# Side-chain swaps in a nanobody against a YchJ-like domain

The target is a YchJ-like middle NTF2-like domain-containing protein from Chlamydiota.

Target sequence: MSCSCHSEKPYEKCCAPYHAGTLLPPTASALMRSRYSGYALGKVDYILDTTHPDHPDNRIPIAQRRKQIEAFCQQTRFEGLEILSSEDGEPYSYVIFRAILSQNGVDGSFTERSQFAKVKGRWLYLKGERPNVSHGSTRGDE

Starting nanobody, numbered sequentially along the chain: QVQLQESGGGLVQPGGSLRLSCAASGTDRIIFNMGWYRQAPGKERELVASIAPFGAIDYAESVEGRFTISRDNVKNTLYLQMNSLKPEDTAMYYCRDESTDSWGQGTQVTVSS

Predicted starting complex, target first:
């Protein structure tokens, strides 16, 4: 079965080792893909464990965050992922991606520039922001 | 259909702070793609801040560093913390569900010297 991160690789050779914890994602792009497939497969603890401590959602009590992530995973169809660019660096890396998703037929697709930080050898999701280039922020004009 | 209700507006001195809330009701769906907009008298409605499904946040340049958007998916509530308020921030503030293009009724923020 192809991985839910839309890499076109089998899950077992793509995100499965990251979800199982037997390997760490070697790049921010690999982490981003593994978080996308983590959402698609309801890997709530994986999303929690790969979120940087300084992420704004970490100010929410952990039991409440778990319920929020679980509900999001259960209500959302994860239909596509495209990596538009990546900017590799240390301690910070950036990935611009477009996610195709919906809830109960309502389109929720979006483009994000995600910042990742390397902490003690692990890439963690730090925050997302508006892309500096308007590739995915405008519909119908480009 | 989602129904959105803003609260927390009011009169404040320049340099002051306000916290706006936007409660969502009338839906079982978790609101996840949301924005705060504002409209001053005689002007077009403009985006102030938005938050995307995975938590990406975007701010208008005029408010960056002063305003903070956040959400609580359990309470289905969107927030806007507004610090260092200026007279130019005086406007009616609206929350919007970007996915359904649904708007709240608005809450007035007035910053007077």
């Amino acid at each position: 079965m192809s991985c839910s991160c839309h890499s076109e690789k089998p899950y077992e050779k793509c995100c499965a080792p990251y979800h199982a914890g037997t390997l760490l994602p070697p790049t921010a792009s690999a982490l981003m893909r593994s978080r996308y497939s983590g959402y698609a497969l309801g890997k709530v603890d994986y999303i929690l464990d790969t979120t940087h401590p300084d992420h704004p959602d970490n100010r929410i009590p952990i039991a409440q965050r778990r319920k929020q992530i679980e509900a999001f995973c259960q209500q959302t169809r994860f239909e596509g992922l495209e990596i538009l660019s990546s900017e590799d660096g240390e301690p910070y890396s950036y990935v611009i991606f477009r996610a195709i998703l919906s809830q109960n037929g309502v389109d929720g697709s979006f483009t994000e520039r995600s910042q990742f930080a390397k902490v003690k050898g692990r890439w963690l999701y730090l925050k997302g922001e508006r892309p500096n280039v308007s590739h995915g922020s405008t519909r119908g004009d480009e | 259909q989602v129904q959105l209700q803003e609260s927390g507006g009011g009169l404040v001195q320049p340099g002051g702070s306000l916290r706006l809330s936007c409660a969502a009701s009338g839906t079982d769906r978790i609101i996840f793609n949301m924005g705060w907009y504002r409209q001053a008298p005689g002007k077009e409605r403009e985006l102030v801040a938005s938050i995307a499904p995975f938590g990406a946040i975007d701010y208008a340049e005029s408010v960056e560093g002063r305003f903070t958007i956040s959400r609580d998916n359990v309470k289905n509530t969107l927030y806007l913390q507004m610090n260092s308020l200026k007279p130019e921030d005086t406007a009616m503030y609206y929350c919007r569900d970007e996915s359904t293009d649904s708007w709240g009724q608005g809450t007035q923020v007035t910053v007077s010297s």

All structures here are computed, and every effect on binding is a prediction rather than a measurement.

## The tip of CDR2 and its flanks

The first mutant combines F54T and A56V in the binder's CDR2. F54 sits among target Y36, Y39, F72, F78, F97, L101 and F110, while A56 meets target E112 and G128. The pair presumably makes the binder far inferior to the starting design in predicted binding. No reliable complex emerges. Threonine would fill little of this aromatic pocket, but the pair cannot separate the two effects.

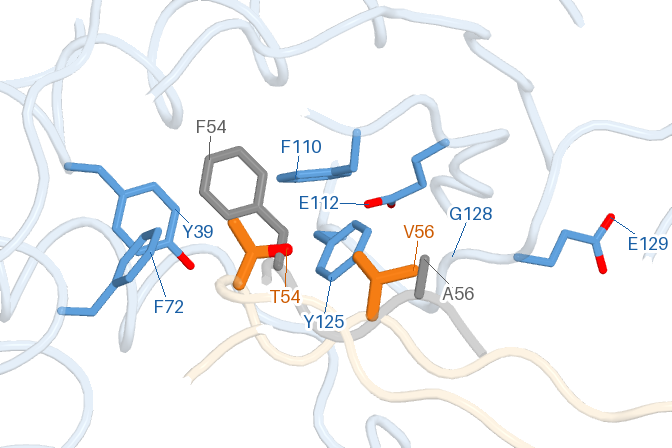
F54T and A56V near target Y39, F72, F110 and E112, with old side chains gray, new ones orange and target residues blue. Here and below, any dashes link polar atoms that lie close in one sampled model; the text counts only contacts that most of the models share.

F54A shortens the same pocket residue, alongside T100H in CDR3, where T100 only grazes target V106. With both swaps, predicted binding goes down sharply and the binder's placement is uncertain. An emptied pocket is a plausible cause, although T100H may contribute.

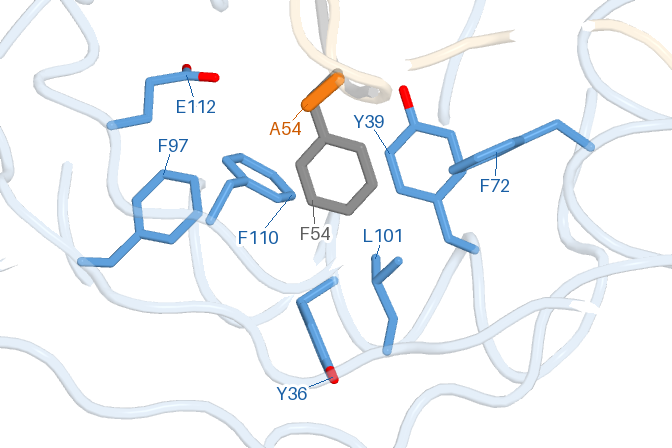
F54A, laid onto the earlier pose, among target Y36, Y39, F72 and F97.

I57F and D58N alter the far end of CDR2. I57 brushes target G128 and R130, and D58 forms a salt bridge with R130. The pair is expected to weaken binding greatly, and it yields no dependable pose. Neutral asparagine cannot keep the salt bridge, though the added ring could also be responsible.

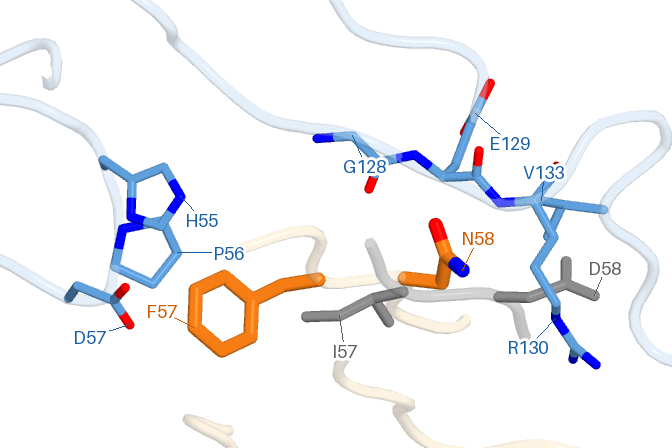
I57F and D58N near target D57, G128 and R130.

F54W and A56L enlarge both the pocket residue and the alanine beside target E112. If they are introduced, binding is predicted to weaken severely. The model finds no convincing arrangement, possibly because the extra bulk crowds one or both sites.

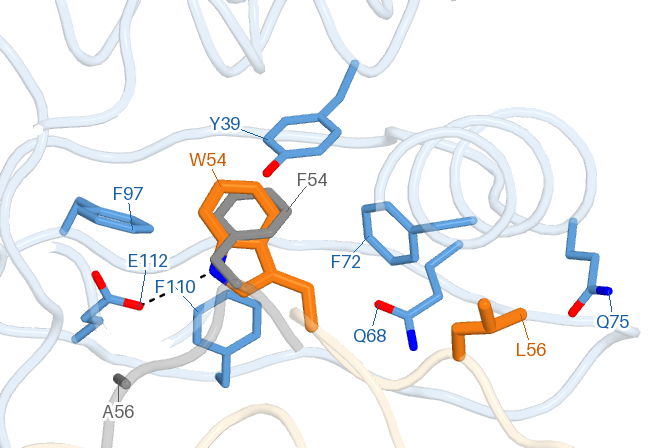
F54W and A56L near target Y39, F72, F110 and E112.

A56V alone changes the residue facing target E112 and G128. In the model it appears to impair binding heavily, leaving no trustworthy pose. Valine branches close to the backbone, which may not suit this part of the loop. This swap could account for the first mutant's result without F54T.

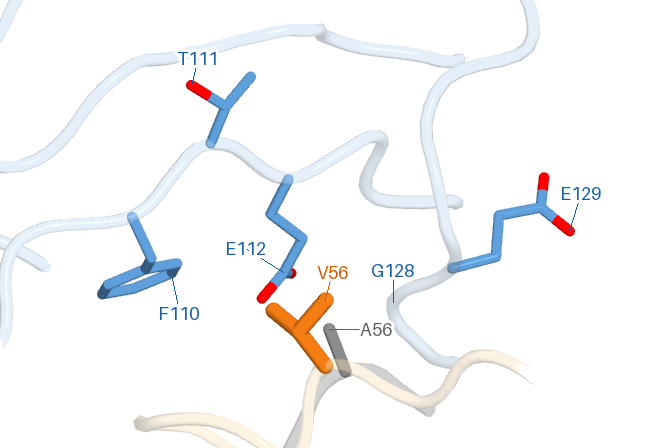
A56V, laid onto the earlier pose, beside target E112 and G128.

## The loops facing target F72 and F110

F32T in CDR1 replaces a ring touching target F72, L101, Q103 and G108, and P53L in CDR2 replaces a proline resting against target F72 and F110. By prediction, this mutant should bind far less tightly than the starting design. Its pose is unresolved. Proline restricts the backbone, so removing it may loosen CDR2, but neither swap is isolated here.

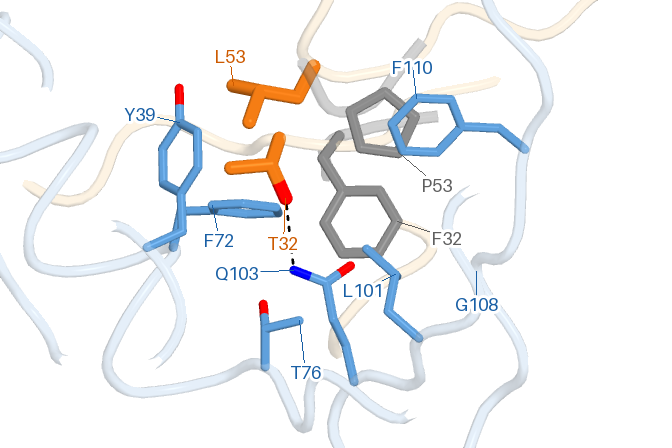
F32T and P53L near target F72, L101 and F110.

P53I changes that proline again, now with A56F beside target E112 and G128. The pair presumably leaves the binder far inferior in modelled binding. No credible complex forms, and either a reshaped loop or the rigid new ring could be the cause.

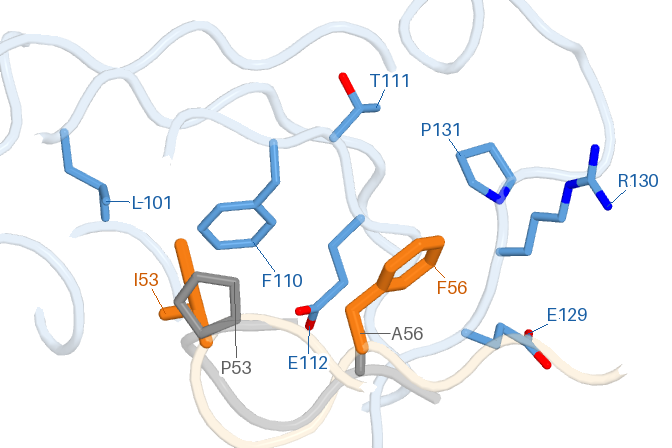
P53I and A56F, laid onto the earlier pose, near target L101, F110 and E112.

P53V and A56S are smaller changes at the same two contacts. With them, computed binding again falls steeply, and the binder has no settled position. Because both new residues are small, loop shape seems a likelier explanation than bulk.

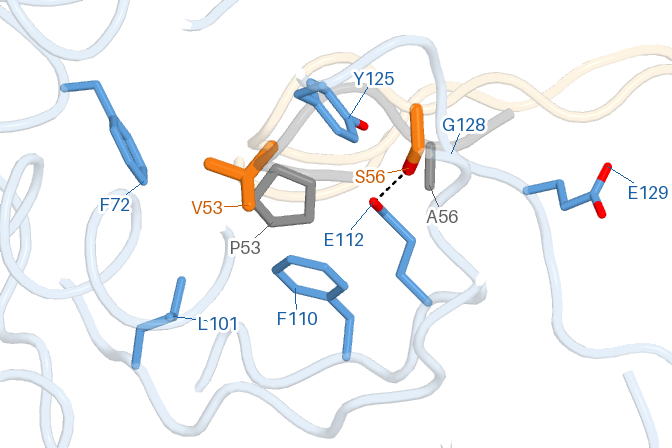
P53V and A56S near target F72, F110 and E112.

A52F and I57R flank the tip of CDR2. A52 has no stable target contact, and I57 only skims target G128 and R130. The pair is expected to improve binding greatly and becomes the working design. F52 lies against target F110, E112, E129 and R130, while R57 touches target P56 and forms a salt bridge with target D57. Added buried surface and complementary charge may both help, in unknown shares.

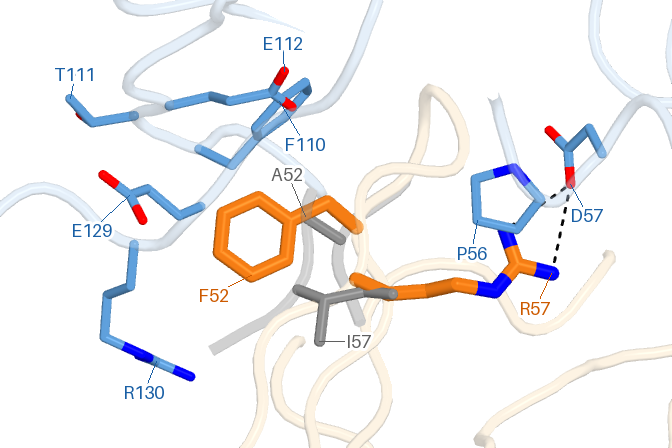
A52F and I57R near target P56, D57, F110 and R130.

P53V is next made alone in the working design, where the proline still meets target F72 and F110. If it is introduced, binding is predicted to weaken greatly. Valine keeps both neighbours, and binder R57 even gains a backbone hydrogen bond with target G128, so the contacts do not explain the loss. Proline's constraint on the loop may be what matters, which would fit the earlier mutants at this position.

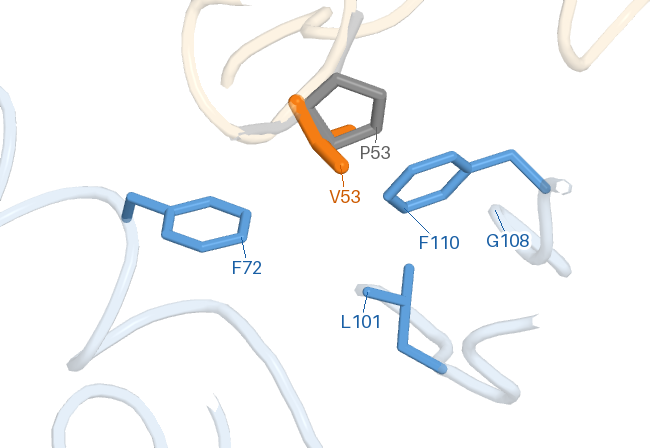
P53V beside target F72, L101 and F110.

A56R places a long, charged side chain where alanine touches target E112 and G128. It appears to improve modelled binding and is carried into the working design. R56 hydrogen-bonds to the backbone of target T111, bonds through its own backbone to E112, and lies along E112, G128, E129 and R130. Flexible and polar at its tip, arginine probably suits this acidic stretch better than valine does. Elsewhere, binder N33 gains a hydrogen bond to the target G108 backbone, F32 trades target F72 for D107, and F52 loses target E129 and R130.

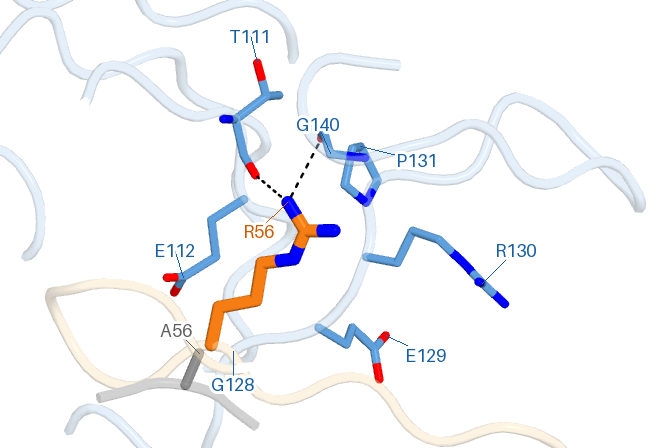
A56R alongside target T111, E112, G128 and E129.

## Contacts around target G108 and neighbouring sites

N33S shortens the CDR1 residue bonded to target G108, and R56L replaces the arginine bonded to target T111 and E112. By prediction, the mutant should bind less tightly than the working design. S33 has no lasting contact, while L56 touches target F110, E112, E129 and R130 without hydrogen bonds. Binder F32 also shifts from target D107 and G108 to F72. Lost polar bonds at either swapped position could explain the decline.

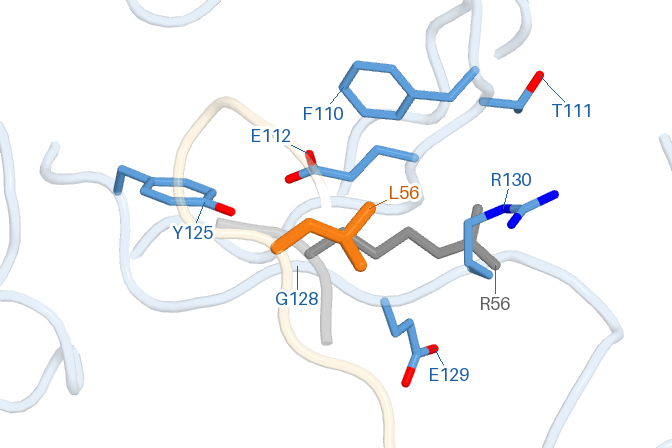
R56L near target F110, T111, E112 and E129.

F52Y adds a hydroxyl to the CDR2 ring resting on target F110. It presumably leaves predicted binding on par with the working design, which keeps F52. Y52 holds the same contact, though binder F32 loses target D107. The hydroxyl finds no target partner, suggesting that the ring supplies the useful interaction.

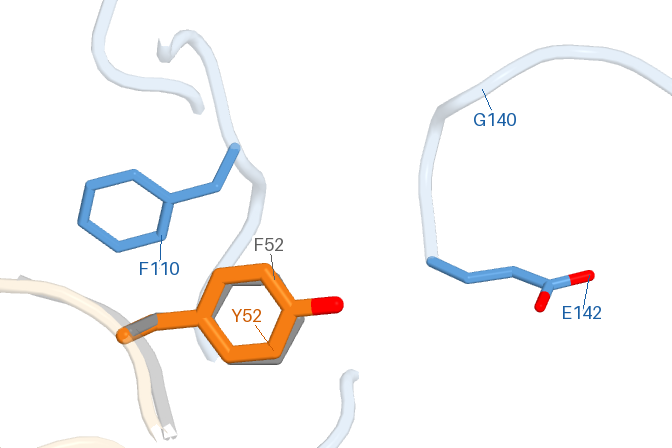
F52Y beside target F110.

D58W in CDR2 and S99L in CDR3 replace residues that hydrogen-bond to the target backbone, at R130 and D107 respectively. With both swaps, computed binding drops sharply. W58 makes no consistent contact, and L99 leans on target V106 and G108. Binder I30 loses its backbone bond to target Q103, and F32 leaves target D107 and G108. Hydrophobic contact seems a poor substitute for these polar links, even though binder R56 gains a salt bridge with target E112.

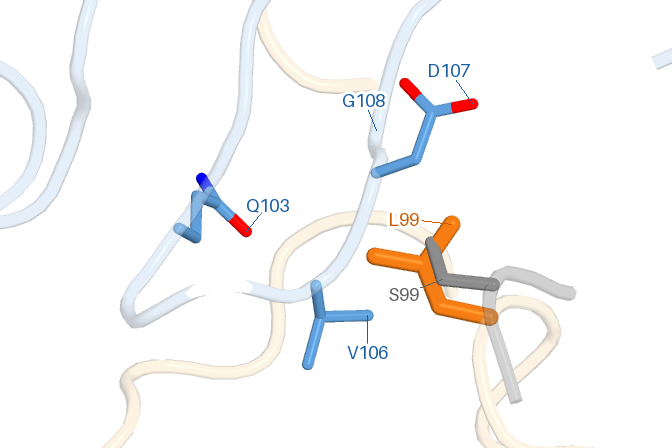
S99L near target V106, D107 and G108.

N33W replaces the asparagine bonded to the target G108 backbone with a large ring. It is expected to weaken binding. W33 touches target R139 instead, and binder R56, R57 and D58 lose hydrogen bonds to target E112, G128 and R130. The ring may shift the binder enough to disturb CDR2. A useful bond at N33 would also fit the N33S mutant.

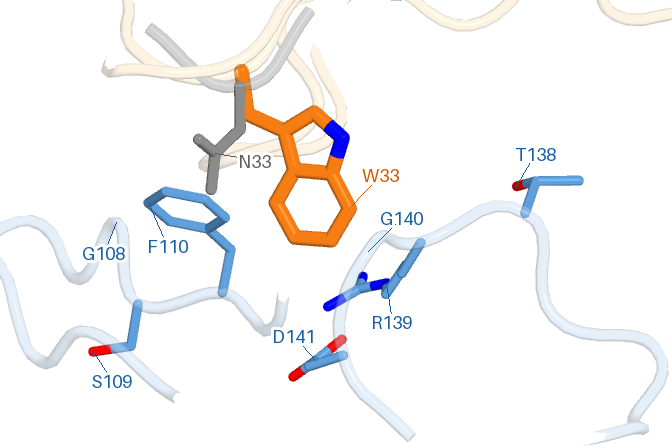
N33W near target G108 and R139.

I30L and F32T both lie in CDR1. I30 touches target A71 and Q75 and bonds through its backbone to Q103, while F32 meets target Q103, D107 and G108. If the pair is introduced, binding is predicted to improve, and it joins the working design. L30 contacts target F72 and Q75, and T32 also meets F72. Binder R29 reaches target N104, and framework N73 bonds to the target Q68 backbone. CDR1 may sit better against the helix bearing F72, although neither swap earns sole credit. F32T is tolerated here, pointing tentatively to P53L in its earlier pairing.

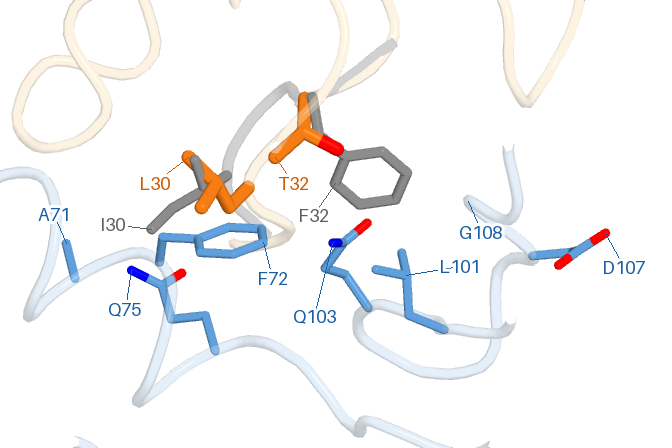
I30L and F32T near target F72, Q75 and Q103.

F54Y and D58Y introduce tyrosines into CDR2. F54 fills the aromatic pocket and bonds through its backbone to target Y125, while D58 bonds to the target R130 backbone. The pair appears to impair modelled binding severely, gives no reliable pose and is not kept. A hydroxyl may be costly to bury in the pocket, but losing D58 could matter as much.

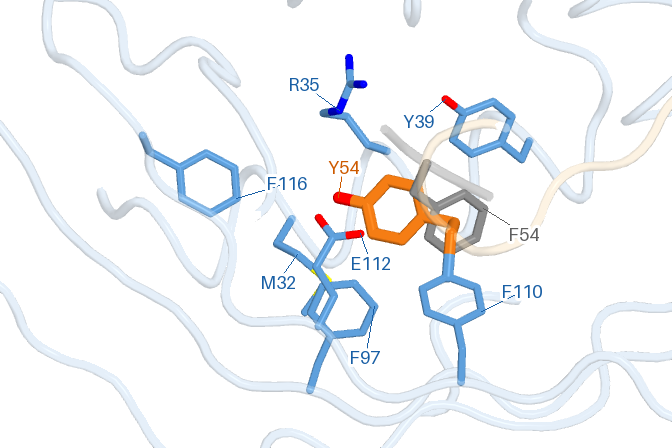
F54Y among target Y39, F97 and F110.

## What the predictions favor

The best design carries I30L, F32T, A52F, A56R and I57R. It has a confidently modelled interface and is predicted to bind far better than the starting nanobody.

Final sequence: QVQLQESGGGLVQPGGSLRLSCAASGTDRLITNMGWYRQAPGKERELVASIFPFGRRDYAESVEGRFTISRDNVKNTLYLQMNSLKPEDTAMYYCRDESTDSWGQGTQVTVSS

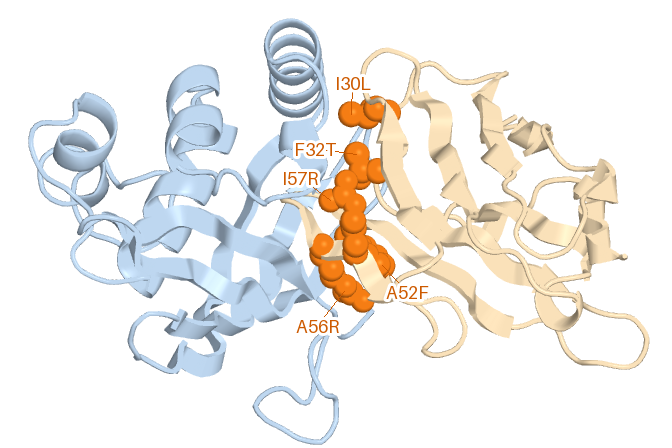
The final complex, with the target pale blue, the binder pale orange and side chains that differ from the start as orange spheres.

The predictions favor an interface centred on CDR2, with F54 in the target's aromatic pocket, proline at 53, and phenylalanine or tyrosine at 52 against target F110. Around this core they favor polar side chains: arginine at 56 along target T111 and E112, arginine at 57 paired with target D57, and aspartate at 58 beside target R130. Binder N33 and S99 add hydrogen bonds to the target backbone at G108 and D107, and L30 with T32 suits target F72.

The clearest swaps to avoid are valine at 53 or 56 and tryptophan at 33, each unfavorable alone. Replacing F54, D58 or S99 also looks risky, although that evidence comes only from paired swaps.